Biochemist: The target is a DsrE family protein from the Terrabacteria group.

Target sequence: MDHRRRWASWFWLAWLVLFTACSTGPAAQPVAPSPIEEPETVEAEPTAAPATEVITDSAALALETDHGLLINLTTDDTWSANMALNLATTARNQGLDPVVVFLNVRGVYLADRERMPATEGNSDLTIHEKIQALVDAGGQVIACPSCSEEAGLTQADYLDGVVIGEPGEIVPLLANSAITVISYPGPNRTE

Starting minibinder: SLEEFFENFEKMKQNWERRFRKARRRAEEGGEDVEEEYRELLAKFERHVKLYLNFLARMLAKQ

This is the structural model for those sequences.
Amino acid sequence: MDHRRRWASWFWLAWLVLFTACSTGPAAQPVAPSPIEEPETVEAEPTAAPATEVITDSAALALETDHGLLINLTTDDTWSANMALNLATTARNQGLDPVVVFLNVRGVYLADRERMPATEGNSDLTIHEKIQALVDAGGQVIACPSCSEEAGLTQADYLDGVVIGEPGEIVPLLANSAITVISYPGPNRTE
Amino acid sequence: SLEEFFENFEKMKQNWERRFRKARRRAEEGGEDVEEEYRELLAKFERHVKLYLNFLARMLAKQ
């Protein structure tokens, strides 16, 4: 009992000390994320039983074969991006083909190697690592050419495996009845 | 920019704090291998911190 909490607390404290050595301003958030109350929800709505039936419906969809997914990712909001990349990789691993993530508008910034988006959710991977994992799984990550130009991003600015597309490259995917399109919209303007 | 980096770094730390709280709740509820779960989470967090610090070092070297 005590050795388990002491062991984990020791590592945690050591890491916290290293992090706060450099922050004199932002650490002053008054609402310290105190472990005030652990659970307000009686059940964290586990994915135990009902999710299995949803997966069964997805397996029936996979029986249609050669079904693809186009994700229209238009935001650099890391919560949305995390979910979009999780869905794309899951779909690819379950056999959907093609699986394409189209980065456009502010979504192009997610793949800029000179930016480090925040990690979201229960993710063990950074946003950049999730992009890489999708590419490694056989998915495609395509950046909008005009959006890249407006953002000042060239091919060299993007992570390996992210390709600036050609004009109109996405249109055949939109016209293909075997491809489902899901959009992740962003906020209006964040300038 | 450095301001953007530190803002993202703080968000990453807050996300991991939530993960540790969730793991603690599960361990108290289930009573299974709590020590191994915490050890694994710490290793993953440590790797994440290294990724962010390495990125910061590269940013500073370009200035």
């Amino acid at each position: 009992m005590d050795h388990r909490r002491r062991w984990a607390s020791w590592f945690w404290l050591a890491w916290l000390v290293l992090f706060t050595a450099c922050s004199t301003g932002p650490a002053a958030q008054p609402v310290a994320p105190s472990p005030i109350e652990e659970p307000e929800t009686v059940e964290a709505e586990p994915t135990a039983a009902p999710a299995t039936e949803v997966i069964t419906d997805s397996a029936a969809l996979a029986l249609e074969t050669d079904h693809g997914l186009l994700i229209n990712l238009t935001t650099d909001d890391t919560w949305s991006a995390n979910m979009a990349l999780n869905l794309a990789t899951t779909a690819r691993n379950q056999g959907l083909d093609p699986v394409v993530v189209f980065l456009n508008v502010r979504g192009v910034y997610l793949a800029d190697r000179e930016r480090m988006p925040a990690t979201e959710g229960n993710s063990d991977l950074t946003i950049h690592e999730k992009i890489q994992a999708l590419v490694d799984a056989g998915g495609q990550v395509i950046a909008c050419p005009s959006c890249s130009e407006e953002a000042g991003l060239t091919q060299a600015d993007y992570l390996d495996g992210v390709v600036i597309g050609e004009p109109g490259e996405i249109v055949p995917l939109l016209a293909n009845s075997a491809i489902t399109v899901i959009s992740y919209p962003g906020p209006n303007r964040t300038e | 920019s450095l301001e953007e980096f530190f803002e993202n770094f703080e968000k990453m730390k807050q996300n991991w704090e939530r993960r540790f709280r969730k793991a603690r709740r599960r361990a108290e509820e289930g009573g299974e291998d709590v020590e191994e779960e915490y050890r694994e989470l710490l290793a993953k967090f440590e790797r994440h911190v290294k990724l962010y610090l390495n990125f910061l070092a590269r940013m500073l070297a370009k200035q």

All structures and binding effects here are computed, with none tested experimentally.

What does N8->E + Y52->Q do to the binder?

Structural biologist: Predicted affinity is far lower than for the starting design, our reference. Binder N8 hydrogen-bonds to the backbone of target M116 and touches P117 and A118. Binder Y52 lies against M116 and hydrogen-bonds to P117 and T119. The variant cannot be placed reliably, so either mutation might disrupt this hold on the target loop.

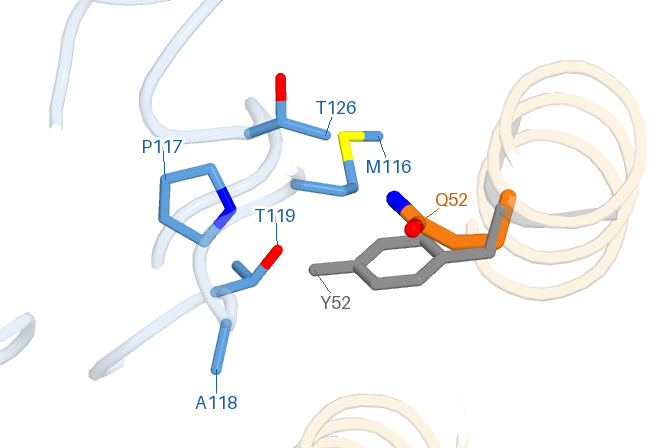
Y52->Q beside target M116, P117 and T119, with the old side chain gray, the new one orange and target residues blue. In every panel, a dashed line is a polar contact in that particular model; the text counts only contacts that most of the models share.

Biochemist: What about L53->I?

Structural biologist: The calculation strongly disfavors it. Binder L53 has no persistent target contact, and the variant has no dependable pose. Isoleucine branches near the backbone and may fit this helix differently, but the contacts offer no explanation.

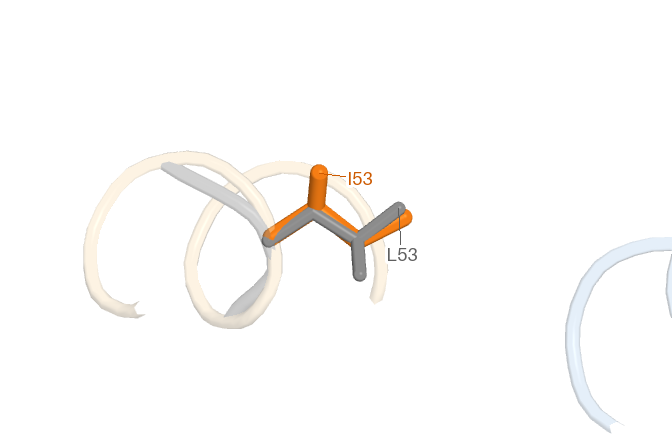
L53->I in the binder.

Biochemist: And R19->T + Y38->F + R47->I?

Structural biologist: This is expected to be a weaker binder. Binder R19 and R47 form salt bridges with target D124 and E129, respectively, while binder Y38 makes no lasting contact. Removing positive charges opposite acidic residues is a plausible cost, although the new placement is uncertain.

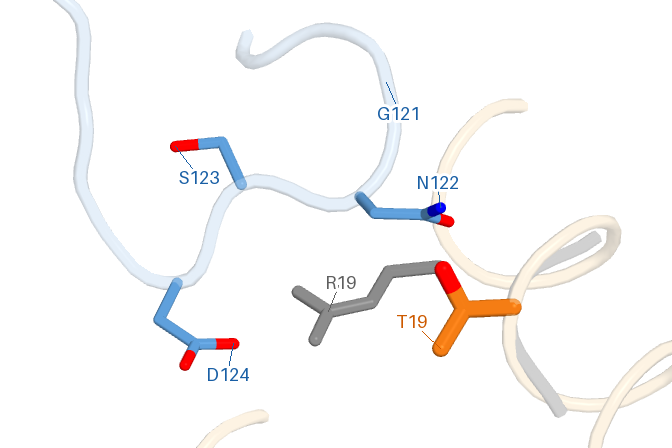
R19->T near target N122, S123 and D124.

Biochemist: How does F9->I + R19->E + L51->M fare?

Structural biologist: It is predicted to be strongly deleterious. Binder F9 has no regular target partner, and L51 only grazes target M116, T126 and E129. Glutamate replacing binder R19 could repel target D124, but with combined mutations and no reliable pose, that remains an inference.

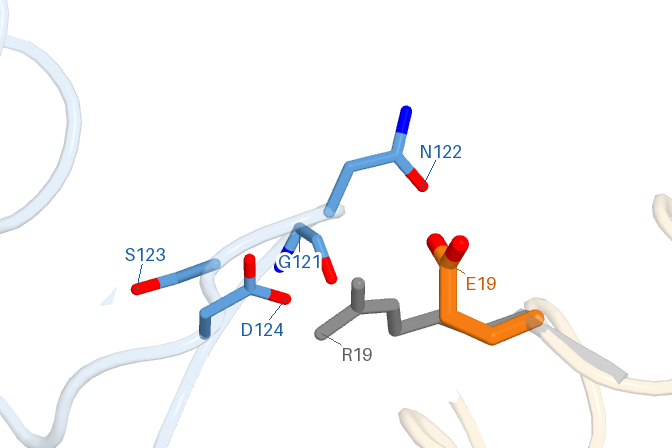
R19->E beside target G121 through D124.

Biochemist: What happens with N8->D + R47->K?

Structural biologist: Predicted affinity is much lower, and no clear binding arrangement emerges. Aspartate lacks the amide hydrogens that binder N8 can offer the backbone of target M116. Lysine keeps the charge of binder R47 but may not reach both target E129 and the D124 backbone. Either loss could matter.

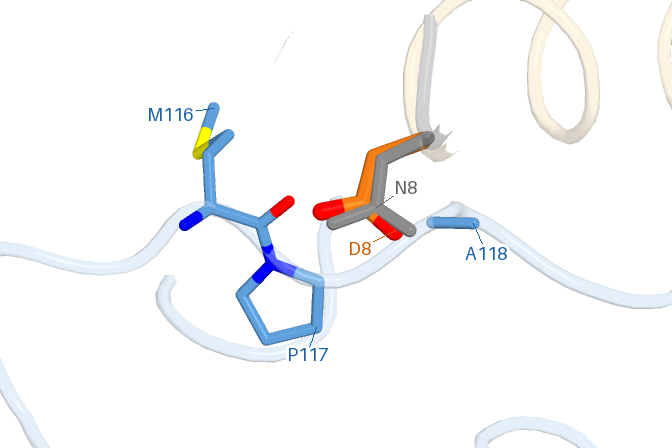
N8->D near target M116, P117 and A118.

Biochemist: And E28->D + F45->Y?

Structural biologist: The pair is disfavored by the calculation. Binder E28 has no consistent contact, whereas F45 rests against target W15 and F19. An added hydroxyl might suit that hydrophobic patch poorly, though the variant's pose is too uncertain to tell.

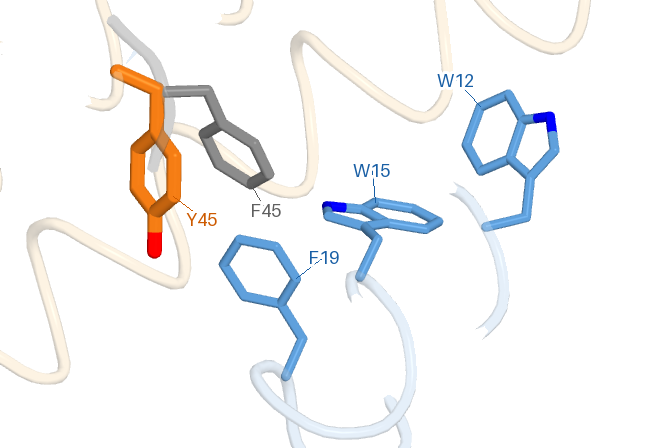
F45->Y beside target W12, W15 and F19.

Biochemist: What does V49->K do?

Structural biologist: It is predicted to be beneficial, and this variant becomes the reference. Valine makes no sustained contact, but lysine reaches target F19, plausibly using its long hydrocarbon stem. The binder also shifts: its K22 gains a hydrogen bond to target N122, while its F45 leaves target W15. The benefit may therefore extend beyond the mutated position.

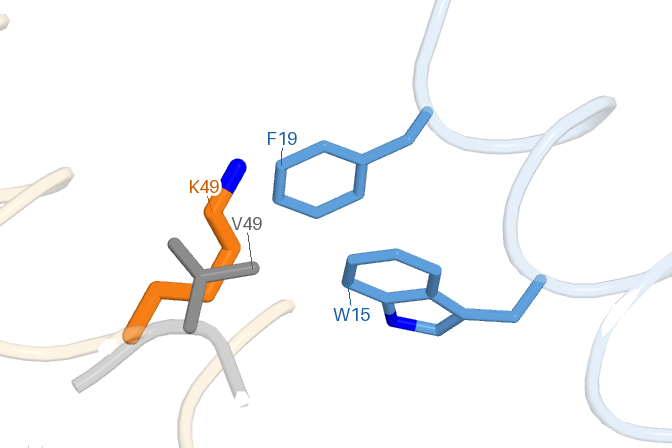
V49->K near target W15 and F19.

Biochemist: How about Q14->E?

Structural biologist: Predicted affinity is lower. Binder Q14 has no stable target partner and the variant's placement is unresolved, so contacts do not explain this result.

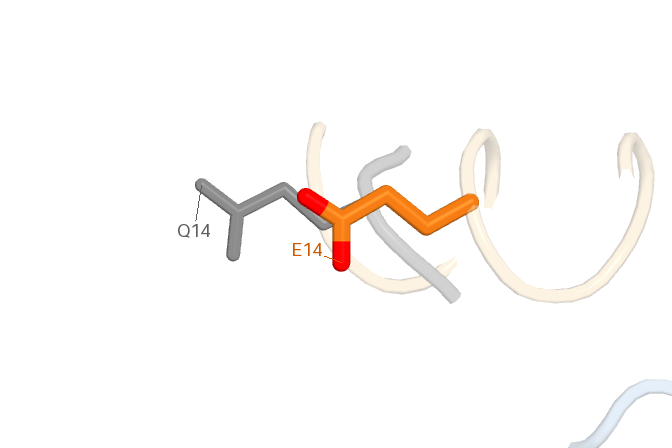
Q14->E in the binder.

Biochemist: What does L53->I do on this reference?

Structural biologist: It is predicted to be deleterious. Neither side chain engages the target consistently, but the pose moves and binder K22 loses its hydrogen bond to target N122, suggesting an indirect effect.

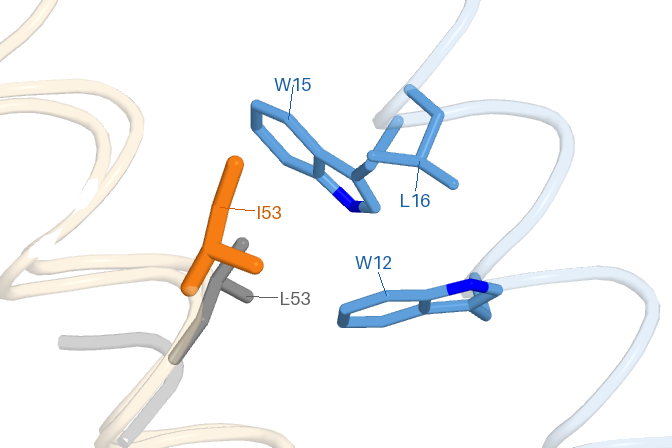
L53->I with target W12, W15 and L16.

Biochemist: And K50->N + L51->V?

Structural biologist: The calculation favors this variant, making it the reference. Binder position 50 has no lasting contact before or after. Where L51 only brushes the target, V51 sits against target T126 and E129, so the smaller side chain may permit a closer fit. In the shifted pose, binder E17 meets target W15 and binder Y52 meets target T126, while binder K22 and F45 release target N122 and F19, respectively. Neither mutation can be credited alone.

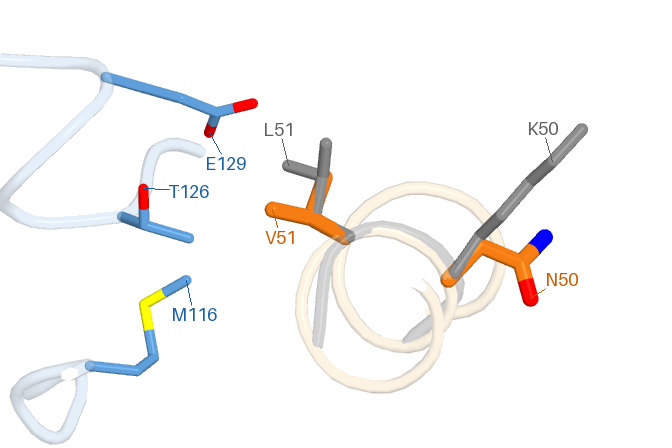
K50->N + L51->V with target M116, T126 and E129.

Biochemist: What about F20->L + R24->F + K62->R?

Structural biologist: Together they are predicted to be neutral, so the reference stays. Binder positions 20 and 17 lose contact with target W15, position 24 remains unengaged, and R62 preserves the salt bridge to target E114. Those W15 contacts seem dispensable in this combination.

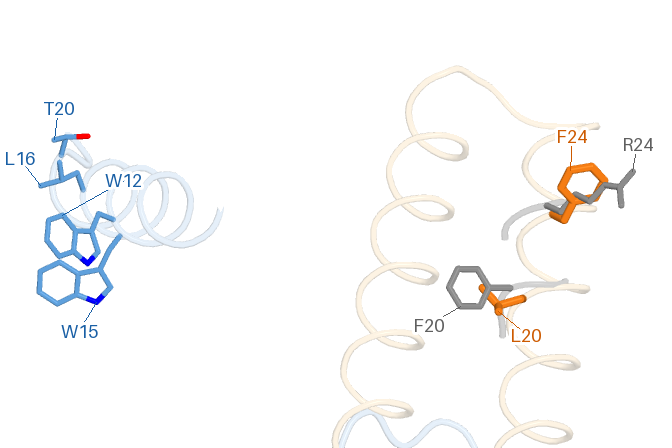
F20->L + R24->F with target W12, W15, L16 and T20.

Biochemist: And L53->I, now that the binder carries N50 and V51?

Structural biologist: Predicted affinity is essentially unchanged, and the mutation is not retained. Position 53 still lacks a steady partner, while a shift separates binder E17 from target W15. The effect of isoleucine apparently depends on the surrounding sequence.

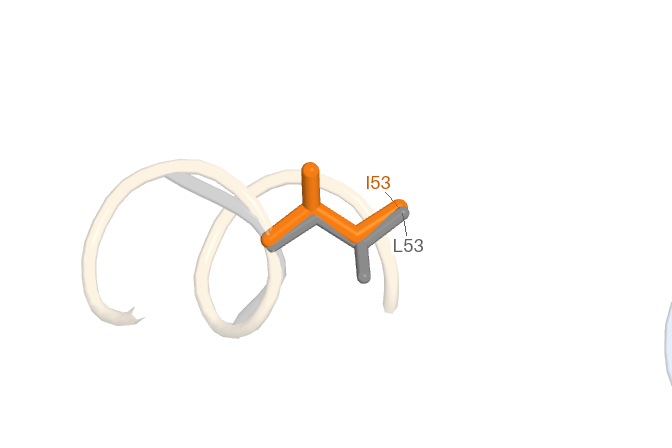
L53->I in the binder.

Biochemist: What happens with Y52->R?

Structural biologist: This is expected to be a far weaker binder. Binder Y52 fits against target M116 and T126, hydrogen-bonding to the P117 backbone and to both backbone and side chain of T119. Arginine yields no trustworthy pose. Like glutamine earlier, it lacks the rigid ring and hydroxyl that this site appears to prefer.

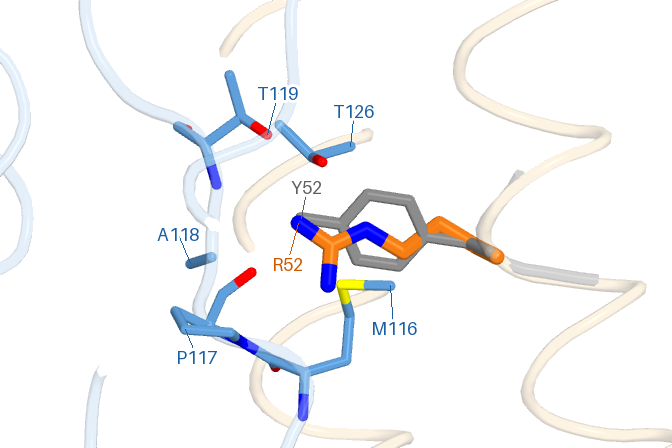
Y52->R among target M116, P117, T119 and T126.

Biochemist: How does F20->L + K44->E fare?

Structural biologist: It is strongly disfavored by the calculation. Binder K44 forms a salt bridge with target D124, which the like-charged E44 scarcely touches. Binder positions 20 and 17 again lose target W15, and binder N15 switches its hydrogen bond from the backbone of target G121 to that of T119. Since F20->L also occurs in a neutral variant, the charge reversal is the likelier cause.

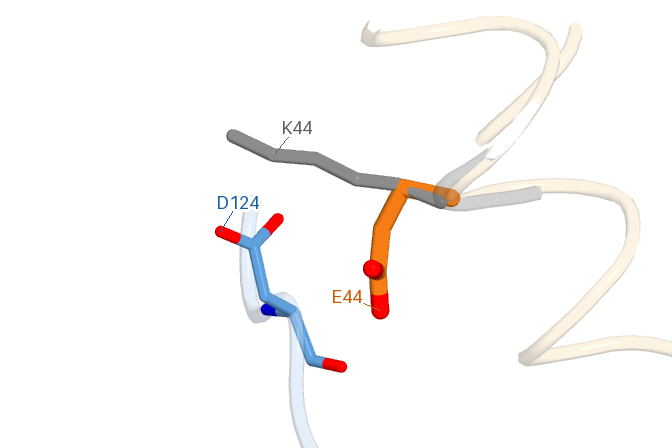
K44->E beside target D124.

Biochemist: And K62->R alone?

Structural biologist: The prediction is neutral, and the reference keeps lysine. Despite a shift in pose, either side chain pairs with target E114, suggesting that charge matters more than shape here.

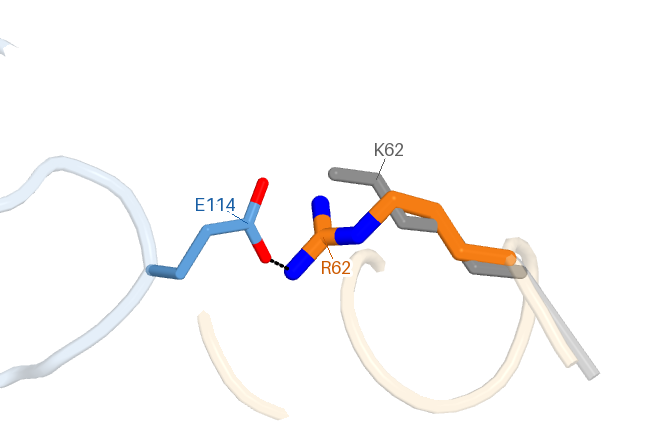
K62->R beside target E114.

Biochemist: What about E40->K + L53->I + M59->K?

Structural biologist: Predicted affinity is higher, and all three mutations enter the reference. The pose adjusts, and binder K59 hydrogen-bonds to the backbone of target E114, where methionine has no persistent contact. Binder positions 40 and 53 remain unengaged. The new bond may help, as may extra positive charge near an acidic loop, but the contributions are not separated.

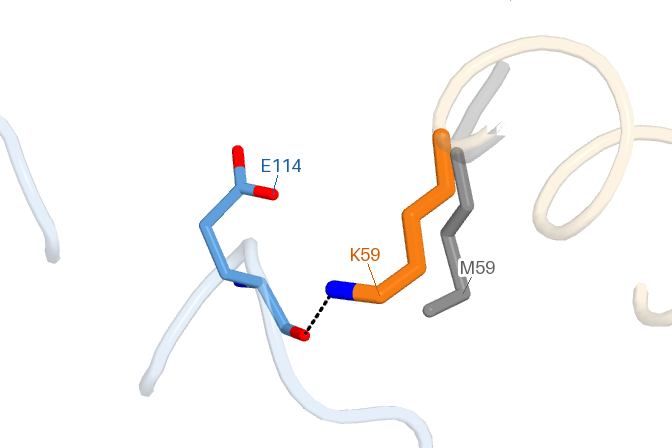
M59->K beside target E114.

Biochemist: Which design is best overall?

Structural biologist: This reference, carrying E40->K + V49->K + K50->N + L51->V + L53->I + M59->K. It is expected to be a far stronger binder than the starting design, and its interface is modeled with confidence.

Final sequence: SLEEFFENFEKMKQNWERRFRKARRRAEEGGEDVEEEYRKLLAKFERHKNVYINFLARKLAKQ

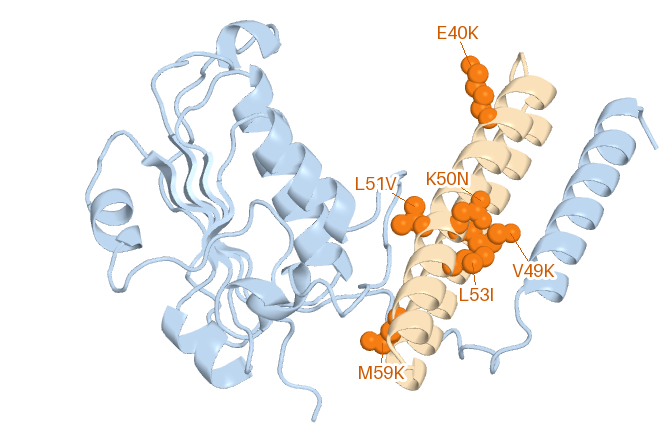
The final complex, with the target pale blue, the binder pale orange and mutated side chains as orange spheres.

Biochemist: What does this target want from a binder?

Structural biologist: The predictions favor a close hold on the target stretch from E114 to E129. At its center, binder N8, H48 and Y52 combine packing with hydrogen bonds to the loop backbone, and F55 adds an aromatic surface. Around them, positive side chains meet acidic partners: binder R19 and K44 with target D124, binder R47 with target E129, and lysine or arginine at binder position 62 with target E114. Binder E4 supplies the opposite pairing with target R115.

The favored variants also bring a compact valine to binder position 51 and lysines to 49 and 59, although the contact between binder K49 and target F19 does not persist in the final model. Contacts with the target's aromatic helix vary, and those with W15 appear less essential.

The predictions argue most directly against replacing binder Y52. Combined mutations also caution against acidic residues at binder positions 8, 19 and 44, tyrosine at 45, and replacing R47, even with lysine.